A nanobody against a PqqD family protein

How does a nanobody hold on to a helical surface where hydrophobic side chains lie among acidic and polar ones? That was the problem posed by this site on a PqqD family protein from a Flavobacteriaceae bacterium. Covering nonpolar surface is generally favorable, but any polar group taken out of water needs a new partner.

Here was the target: MNKITKIKITKEEYKNISKYTAIPIGIVFLEEKKGCYLQGNKEDFEKLLDKLSNYFVEHGTDKKEEINAIGYNIERLIDKLSIIYDEN

And here was the starting nanobody: EVQLVESGGGLVQPGGSLRLSCAASGRTSSIFYMGWYRQAPGKGRELVAGIITKYNLTGYADSVKGRFTISRDNAKNTLYLQMNSLRPEDTAVYYCAFYEYLRPGNGRSSIAYWGQGTLVTVSS

Co-folded model of the target and the binder:
Amino acid sequence: MNKITKIKITKEEYKNISKYTAIPIGIVFLEEKKGCYLQGNKEDFEKLLDKLSNYFVEHGTDKKEEINAIGYNIERLIDKLSIIYDEN
Amino acid sequence: EVQLVESGGGLVQPGGSLRLSCAASGRTSSIFYMGWYRQAPGKGRELVAGIITKYNLTGYADSVKGRFTISRDNAKNTLYLQMNSLRPEDTAVYYCAFYEYLRPGNGRSSIAYWGQGTLVTVSS
């Protein structure tokens, strides 16, 4: 529960996450010399994943029920953030 | 390549419950997203609930949140929708859809497979 996980992301990915949902307050965005990161505990990342998945379901398909650009962006973000389940 | 068959629809009174099933046959290993949609007479299809297969992450339309639960059984290749506290406005033909990437590893395009639907009628 208290393990801190640091996940590398791009600035563009951070902007997209912020556009789709409010980021849980326990997750911090770090801008470092080697790149950008999100840092937080597993519980807060799970909350973020839940928010992103719901946004995918509500906004990730178009009127013809095809996956749109938002949907593909969210799927890739979920894939990257889901490493919290691999590290345990 | 994937064939879907919905079942579990029927007539139910307001406040009742139904469980819908979507049985899949064929190759499902490339499916990344599964969903339930519904279509009332004279209206377009609308989202009900979806599940992203990696780590079974779910989402719901606001109109069903708290009342409907999406789940899956990988061993049986079956997607479920548990519908509780049903209302007359839930009356619709319910469809399941499975989405497969056309290009593995890129995720820039996909194809959806659809079932033929199962009718849910909520009426006293």

Every structure and every effect on binding that follows was computed, not measured. Residues are numbered sequentially along each chain, not by an antibody scheme. Each mutant was made from, and compared with, the best design so far, which I call the working design.

1. It would seem that asparagine in place of Gly59, in CDR2, left predicted affinity far lower. The glycine had only brushed the target's Ser53, Asn54 and Val57, and the mutant could not be placed reliably. Perhaps there was no room for a side chain.

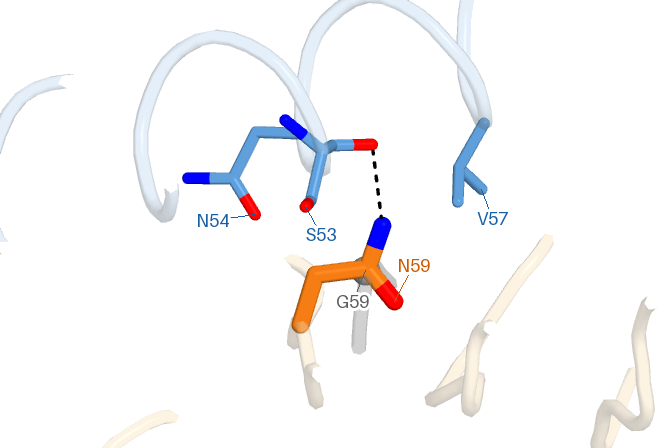
Asparagine (orange) in place of Gly59 (gray), with the target's Ser53, Asn54 and Val57 in blue. Each close-up shows one of several predicted models, with close polar atoms joined by dashes; the text goes by what most predictions agree on, which may be fewer bonds.

2. The model said that glycine in place of Tyr99, in CDR3, greatly weakened the interface. The tyrosine had rested against Glu65 and Ile67 in a target loop and hydrogen-bonded to the Glu65 backbone. With both ring and hydroxyl gone, no convincing complex emerged.

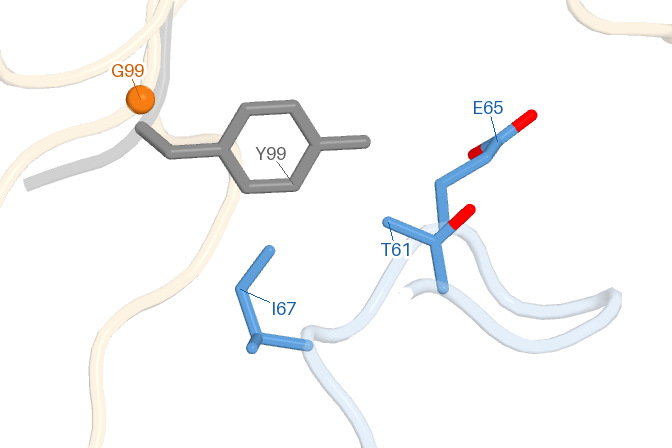
Glycine in place of Tyr99, with the target's Thr61, Glu65 and Ile67.

3. In the mutant with alanine in place of Leu57, in CDR2, the predicted interaction was much weakened. Leucine had lain against the target's Leu49 and Ile78. A lone methyl probably could not reach that hydrophobic patch, although the mutant's placement was too uncertain to tell.

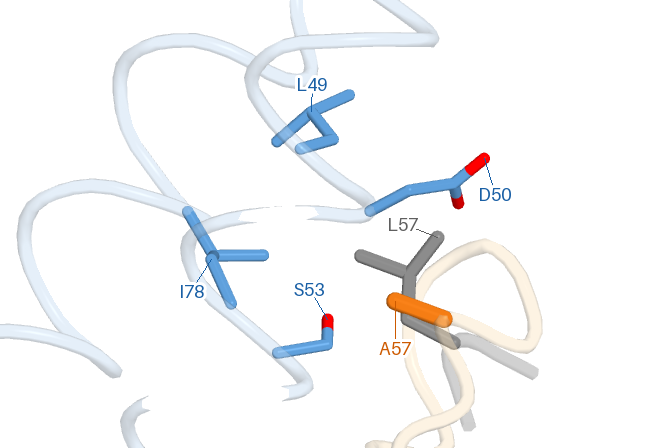
Alanine in place of Leu57, with the target's Leu49, Asp50, Ser53 and Ile78.

4. With histidine in place of Tyr55, in CDR2, the modelled grip was tighter than before. The smaller ring kept contact with the target's Tyr85 but gave up Ser82, while the binder's Lys65 gained a salt bridge to the target's Glu58. The benefit may therefore have been indirect. This became the working design.

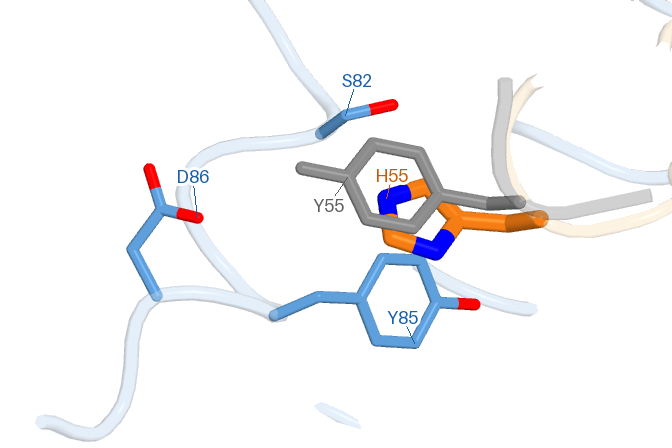
Histidine in place of Tyr55, with the target's Ser82, Tyr85 and Asp86.

5. With proline in place of Arg108, in CDR3, the binder was predicted to underperform the working design. Arginine had only grazed the target's Tyr72, whereas proline sat against it, so the contacts did not explain the loss.

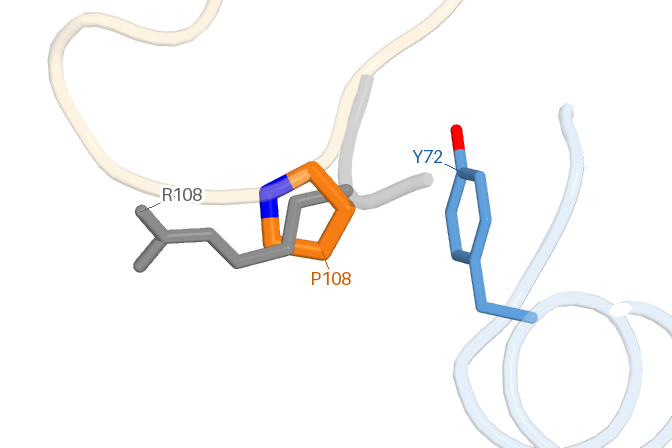
Proline in place of Arg108, with the target's Tyr72.

6. Given phenylalanine in place of Tyr99, the nanobody was expected to bind far less readily. The ring still met the target's Glu65 and Ile67, but the hydrogen bond to the Glu65 backbone disappeared. A new salt bridge from the binder's Arg45 to that glutamate did not compensate. Since the two side chains differ only by a hydroxyl, that bond looked important.

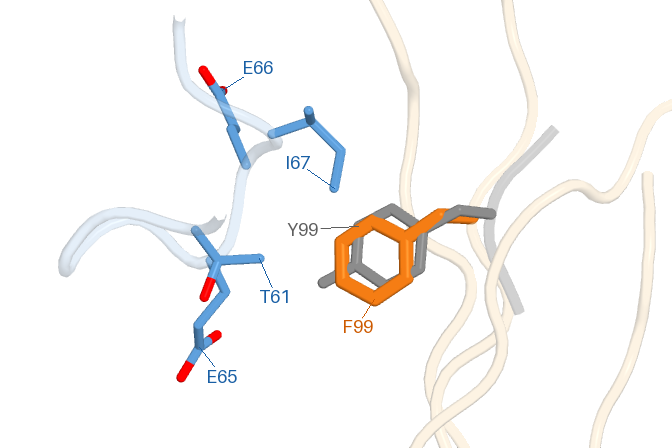
Phenylalanine in place of Tyr99, with the target's Thr61, Glu65, Glu66 and Ile67.

7. Phenylalanine in place of Tyr101, in CDR3, seemed to leave predicted affinity about where it was. The ring stayed against the target's Tyr72 and Glu75 but lost its hydrogen bond to Glu75. This hydroxyl apparently mattered less, perhaps because water could serve the carboxylate equally well. The working design kept tyrosine.

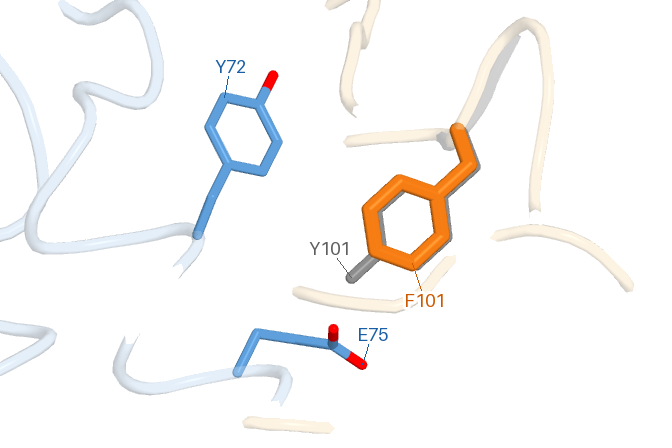
Phenylalanine in place of Tyr101, with the target's Tyr72 and Glu75.

8. According to the model, glutamine in place of Arg108 left the interface intact. Both side chains merely skimmed the target's Tyr72, suggesting that the positive charge contributed little. The mutation was not kept.

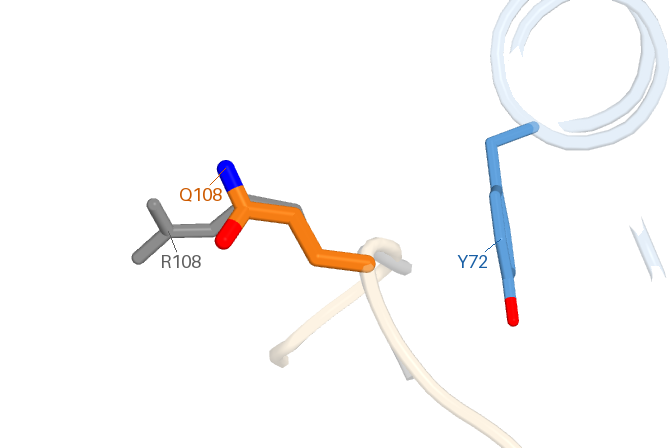
Glutamine in place of Arg108, with the target's Tyr72.

9. In the mutant with proline in place of Thr58, in CDR2, the computed interaction was greatly strengthened. The backbone hydrogen bond to the target's Ser53 survived, and the neighbors rearranged. The binder's Gly59 gained its own backbone bond to Ser53, and Leu57 settled against that serine too. The binder's Ile52 traded the target's Ser53 and Phe56 for Ile78, while its Tyr33 left the target's Val57. Proline restricts the backbone, and may have held this stretch in a shape that suited the helix. It was carried forward.

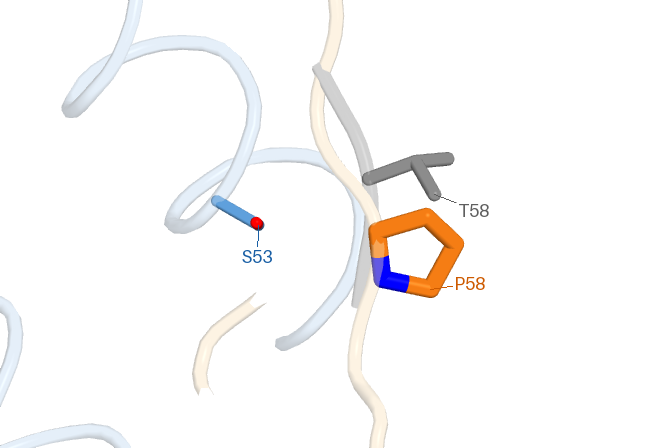
Proline in place of Thr58, with the target's Ser53.

10. With proline in place of Arg108 on this new background, the binder roughly matched the working design in the prediction. Arginine now lay near the target's similarly charged Arg76. Proline removed that pairing and leaned on the target's Tyr72, but brought no net benefit and was set aside.

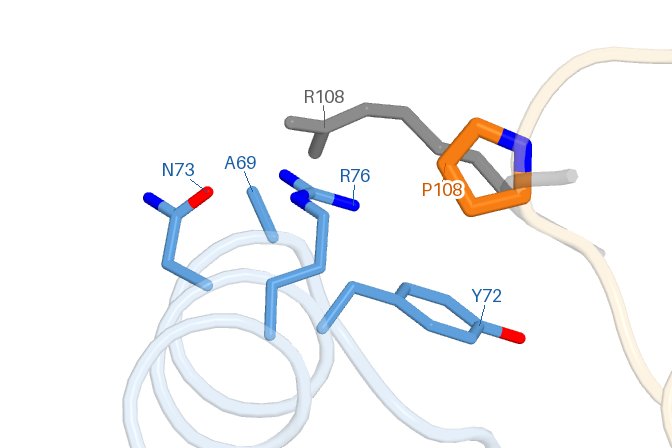
Proline in place of Arg108, with the target's Ala69, Tyr72, Asn73 and Arg76.

11. Given tyrosine in place of Ser109, in CDR3, the nanobody was expected to bind much as before. The large ring, like serine, made only glancing contact with the target's Tyr72, although the binder's Phe32 picked up the target's Glu75. Serine stayed.

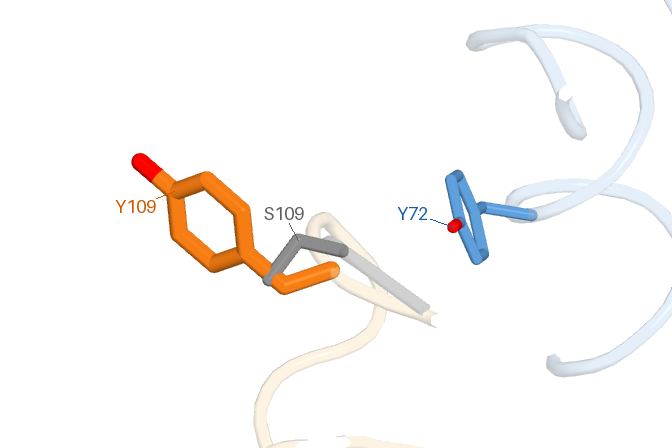
Tyrosine in place of Ser109, with the target's Tyr72.

12. Valine in place of Gly59 appeared to leave predicted affinity far lower. Glycine's backbone had been bonded to the target's Ser53, and a branched side chain plausibly blocked so close an approach. The mutant gave no trustworthy arrangement to inspect.

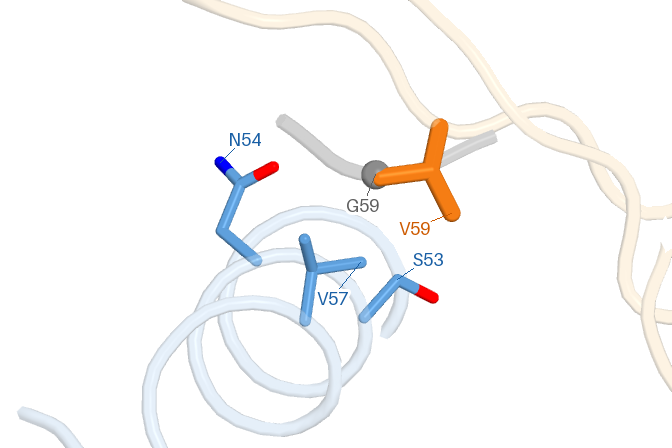
Valine in place of Gly59, with the target's Ser53, Asn54 and Val57.

13. The model indicated that serine in place of Gly59 severely weakened the interface. Where glycine had bonded to the target's Ser53, even this small side chain left the binding geometry unresolved. Together with asparagine and valine, it pointed to a need for glycine's size or backbone freedom.

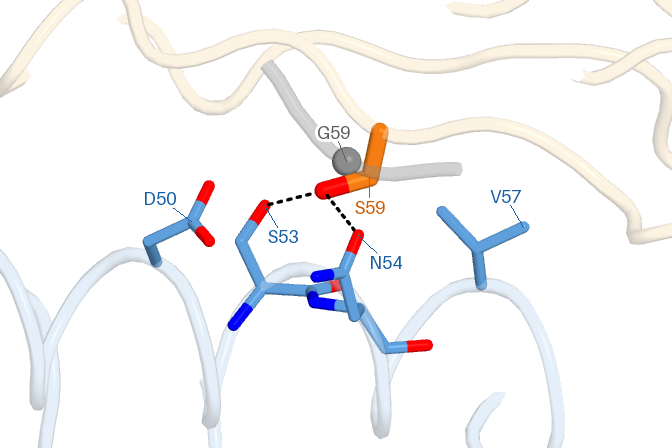
Serine in place of Gly59, with the target's Asp50, Ser53, Asn54 and Val57.

14. In the mutant with valine in place of Pro58, the predicted interaction was sharply weakened. The backbone bond to the target's Ser53 persisted, but the earlier rearrangement partly reversed: the binder's Ile52 went from Ile78 back to Ser53, and its Leu57 lost that serine. The binder's His55 also lost a contact it had regained with the target's Ser82. Threonine, proline and valine all made the bond, so proline's advantage probably lay in backbone shape.

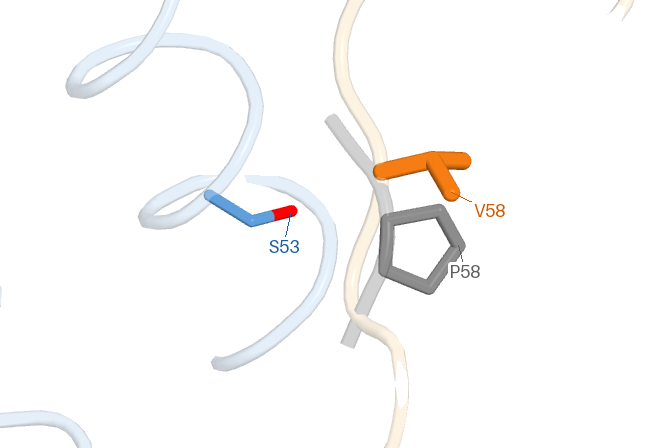
Valine in place of Pro58, with the target's Ser53.

15. With phenylalanine in place of Ile52, in CDR2, the computed grip was tighter than before. Isoleucine had engaged the target's Ile78, and the ring reached Ser53, Phe56 and Glu75 as well, presumably filling space between the helices. Elsewhere, the binder's Phe32 gained contact with Glu75, while its Lys54 and Tyr101 eased away from the target's Asp79 and Tyr72, respectively. This became the working design.

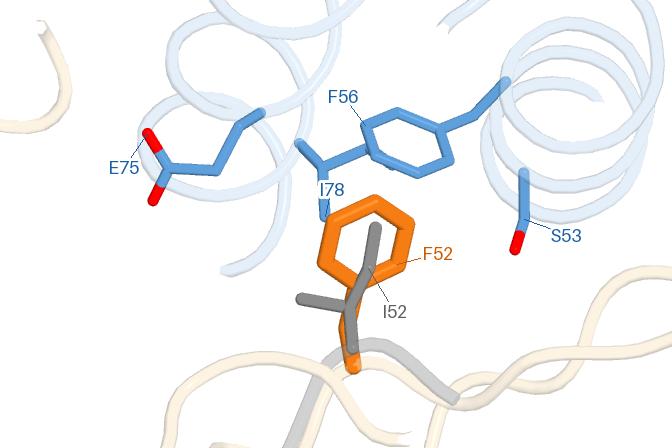
Phenylalanine in place of Ile52, with the target's Ser53, Phe56, Glu75 and Ile78.

16. With leucine in place of Arg108, the binder was predicted to perform about as well as the working design. The positive charge near the target's Arg76 was gone, but leucine scarcely reached that residue or Tyr72. Arginine was retained.

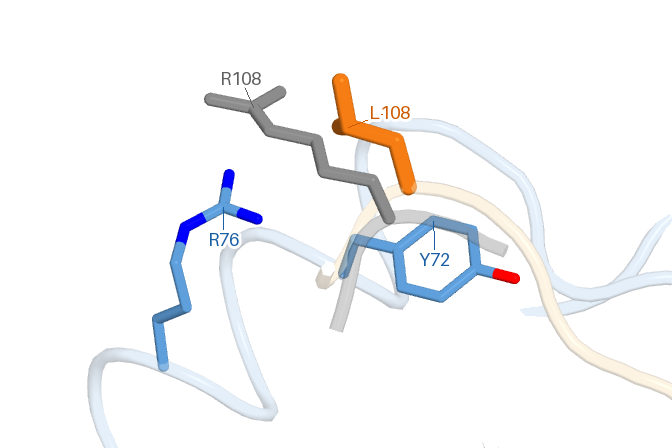
Leucine in place of Arg108, with the target's Tyr72 and Arg76.

17. Given leucine in place of His55, the nanobody was expected to bind about as readily as before. Leucine kept the contacts with the target's Ser82 and Tyr85 and added Leu49, so an aromatic ring seemed unnecessary here. Histidine remained in the working design.

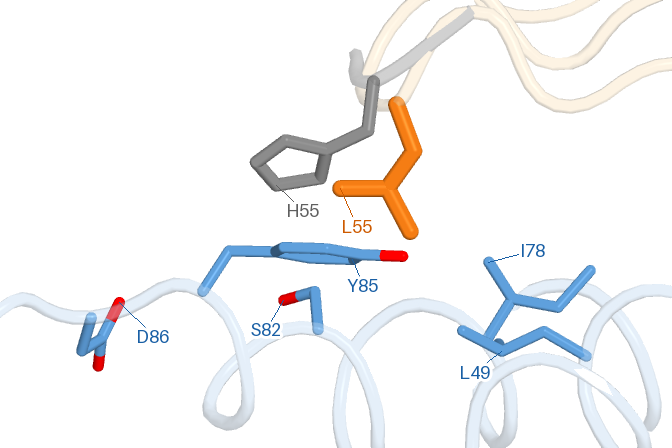
Leucine in place of His55, with the target's Leu49, Ile78, Ser82, Tyr85 and Asp86.

18. It would seem that proline in place of Arg108, now alongside Phe52, left predicted affinity essentially unchanged. Proline removed the charge near the target's Arg76 and only brushed Tyr72, which the binder's Tyr101 contacted again. Any repulsion between the arginines was probably mild, and the mutation was not adopted.

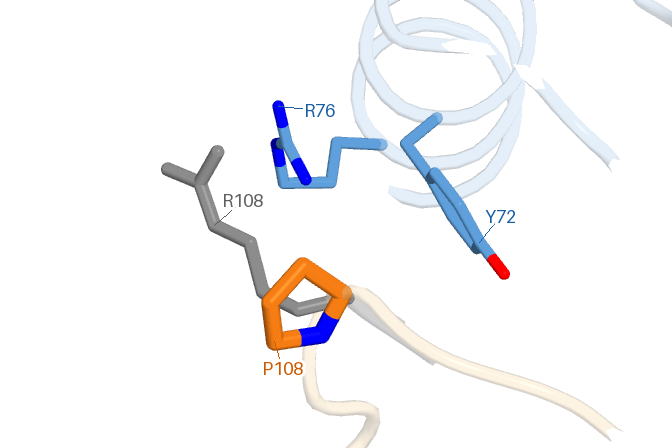
Proline in place of Arg108, with the target's Tyr72 and Arg76.

The best design overall was mutant 15, which carried histidine in place of Tyr55, proline in place of Thr58 and phenylalanine in place of Ile52. It was predicted to bind far better than the starting nanobody, and its interface was modelled with confidence.

Its sequence was: EVQLVESGGGLVQPGGSLRLSCAASGRTSSIFYMGWYRQAPGKGRELVAGIFTKHNLPGYADSVKGRFTISRDNAKNTLYLQMNSLRPEDTAVYYCAFYEYLRPGNGRSSIAYWGQGTLVTVSS

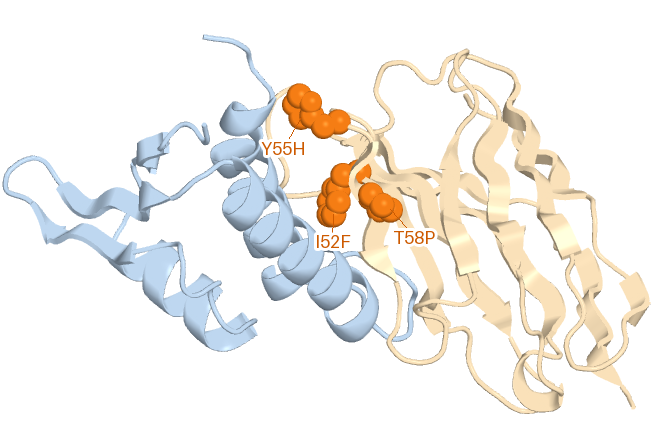
The final complex, with the target in pale blue, the binder in pale orange and the mutated side chains as orange spheres.

So what did this target want from a binder? The predictions favored a CDR2 fitted closely to its helices, with proline at 58 and glycine at 59 presenting backbone to the target's Ser53. Beside them they favored substantial hydrophobic side chains: leucine at 57 against the target's Leu49 and Ile78, and phenylalanine at 52 spanning its Phe56 and Ile78. At 55, histidine did better than tyrosine, and leucine served about as well as histidine.

In CDR3, the predictions favored tyrosine at 99, with its hydroxyl bonded to the backbone of the target's Glu65. The hydroxyl at 101 was dispensable, and nothing tried at 108 or 109 helped. The changes to avoid were adding a side chain at 59, trimming 57 to alanine, giving up proline at 58 and removing the hydroxyl at 99.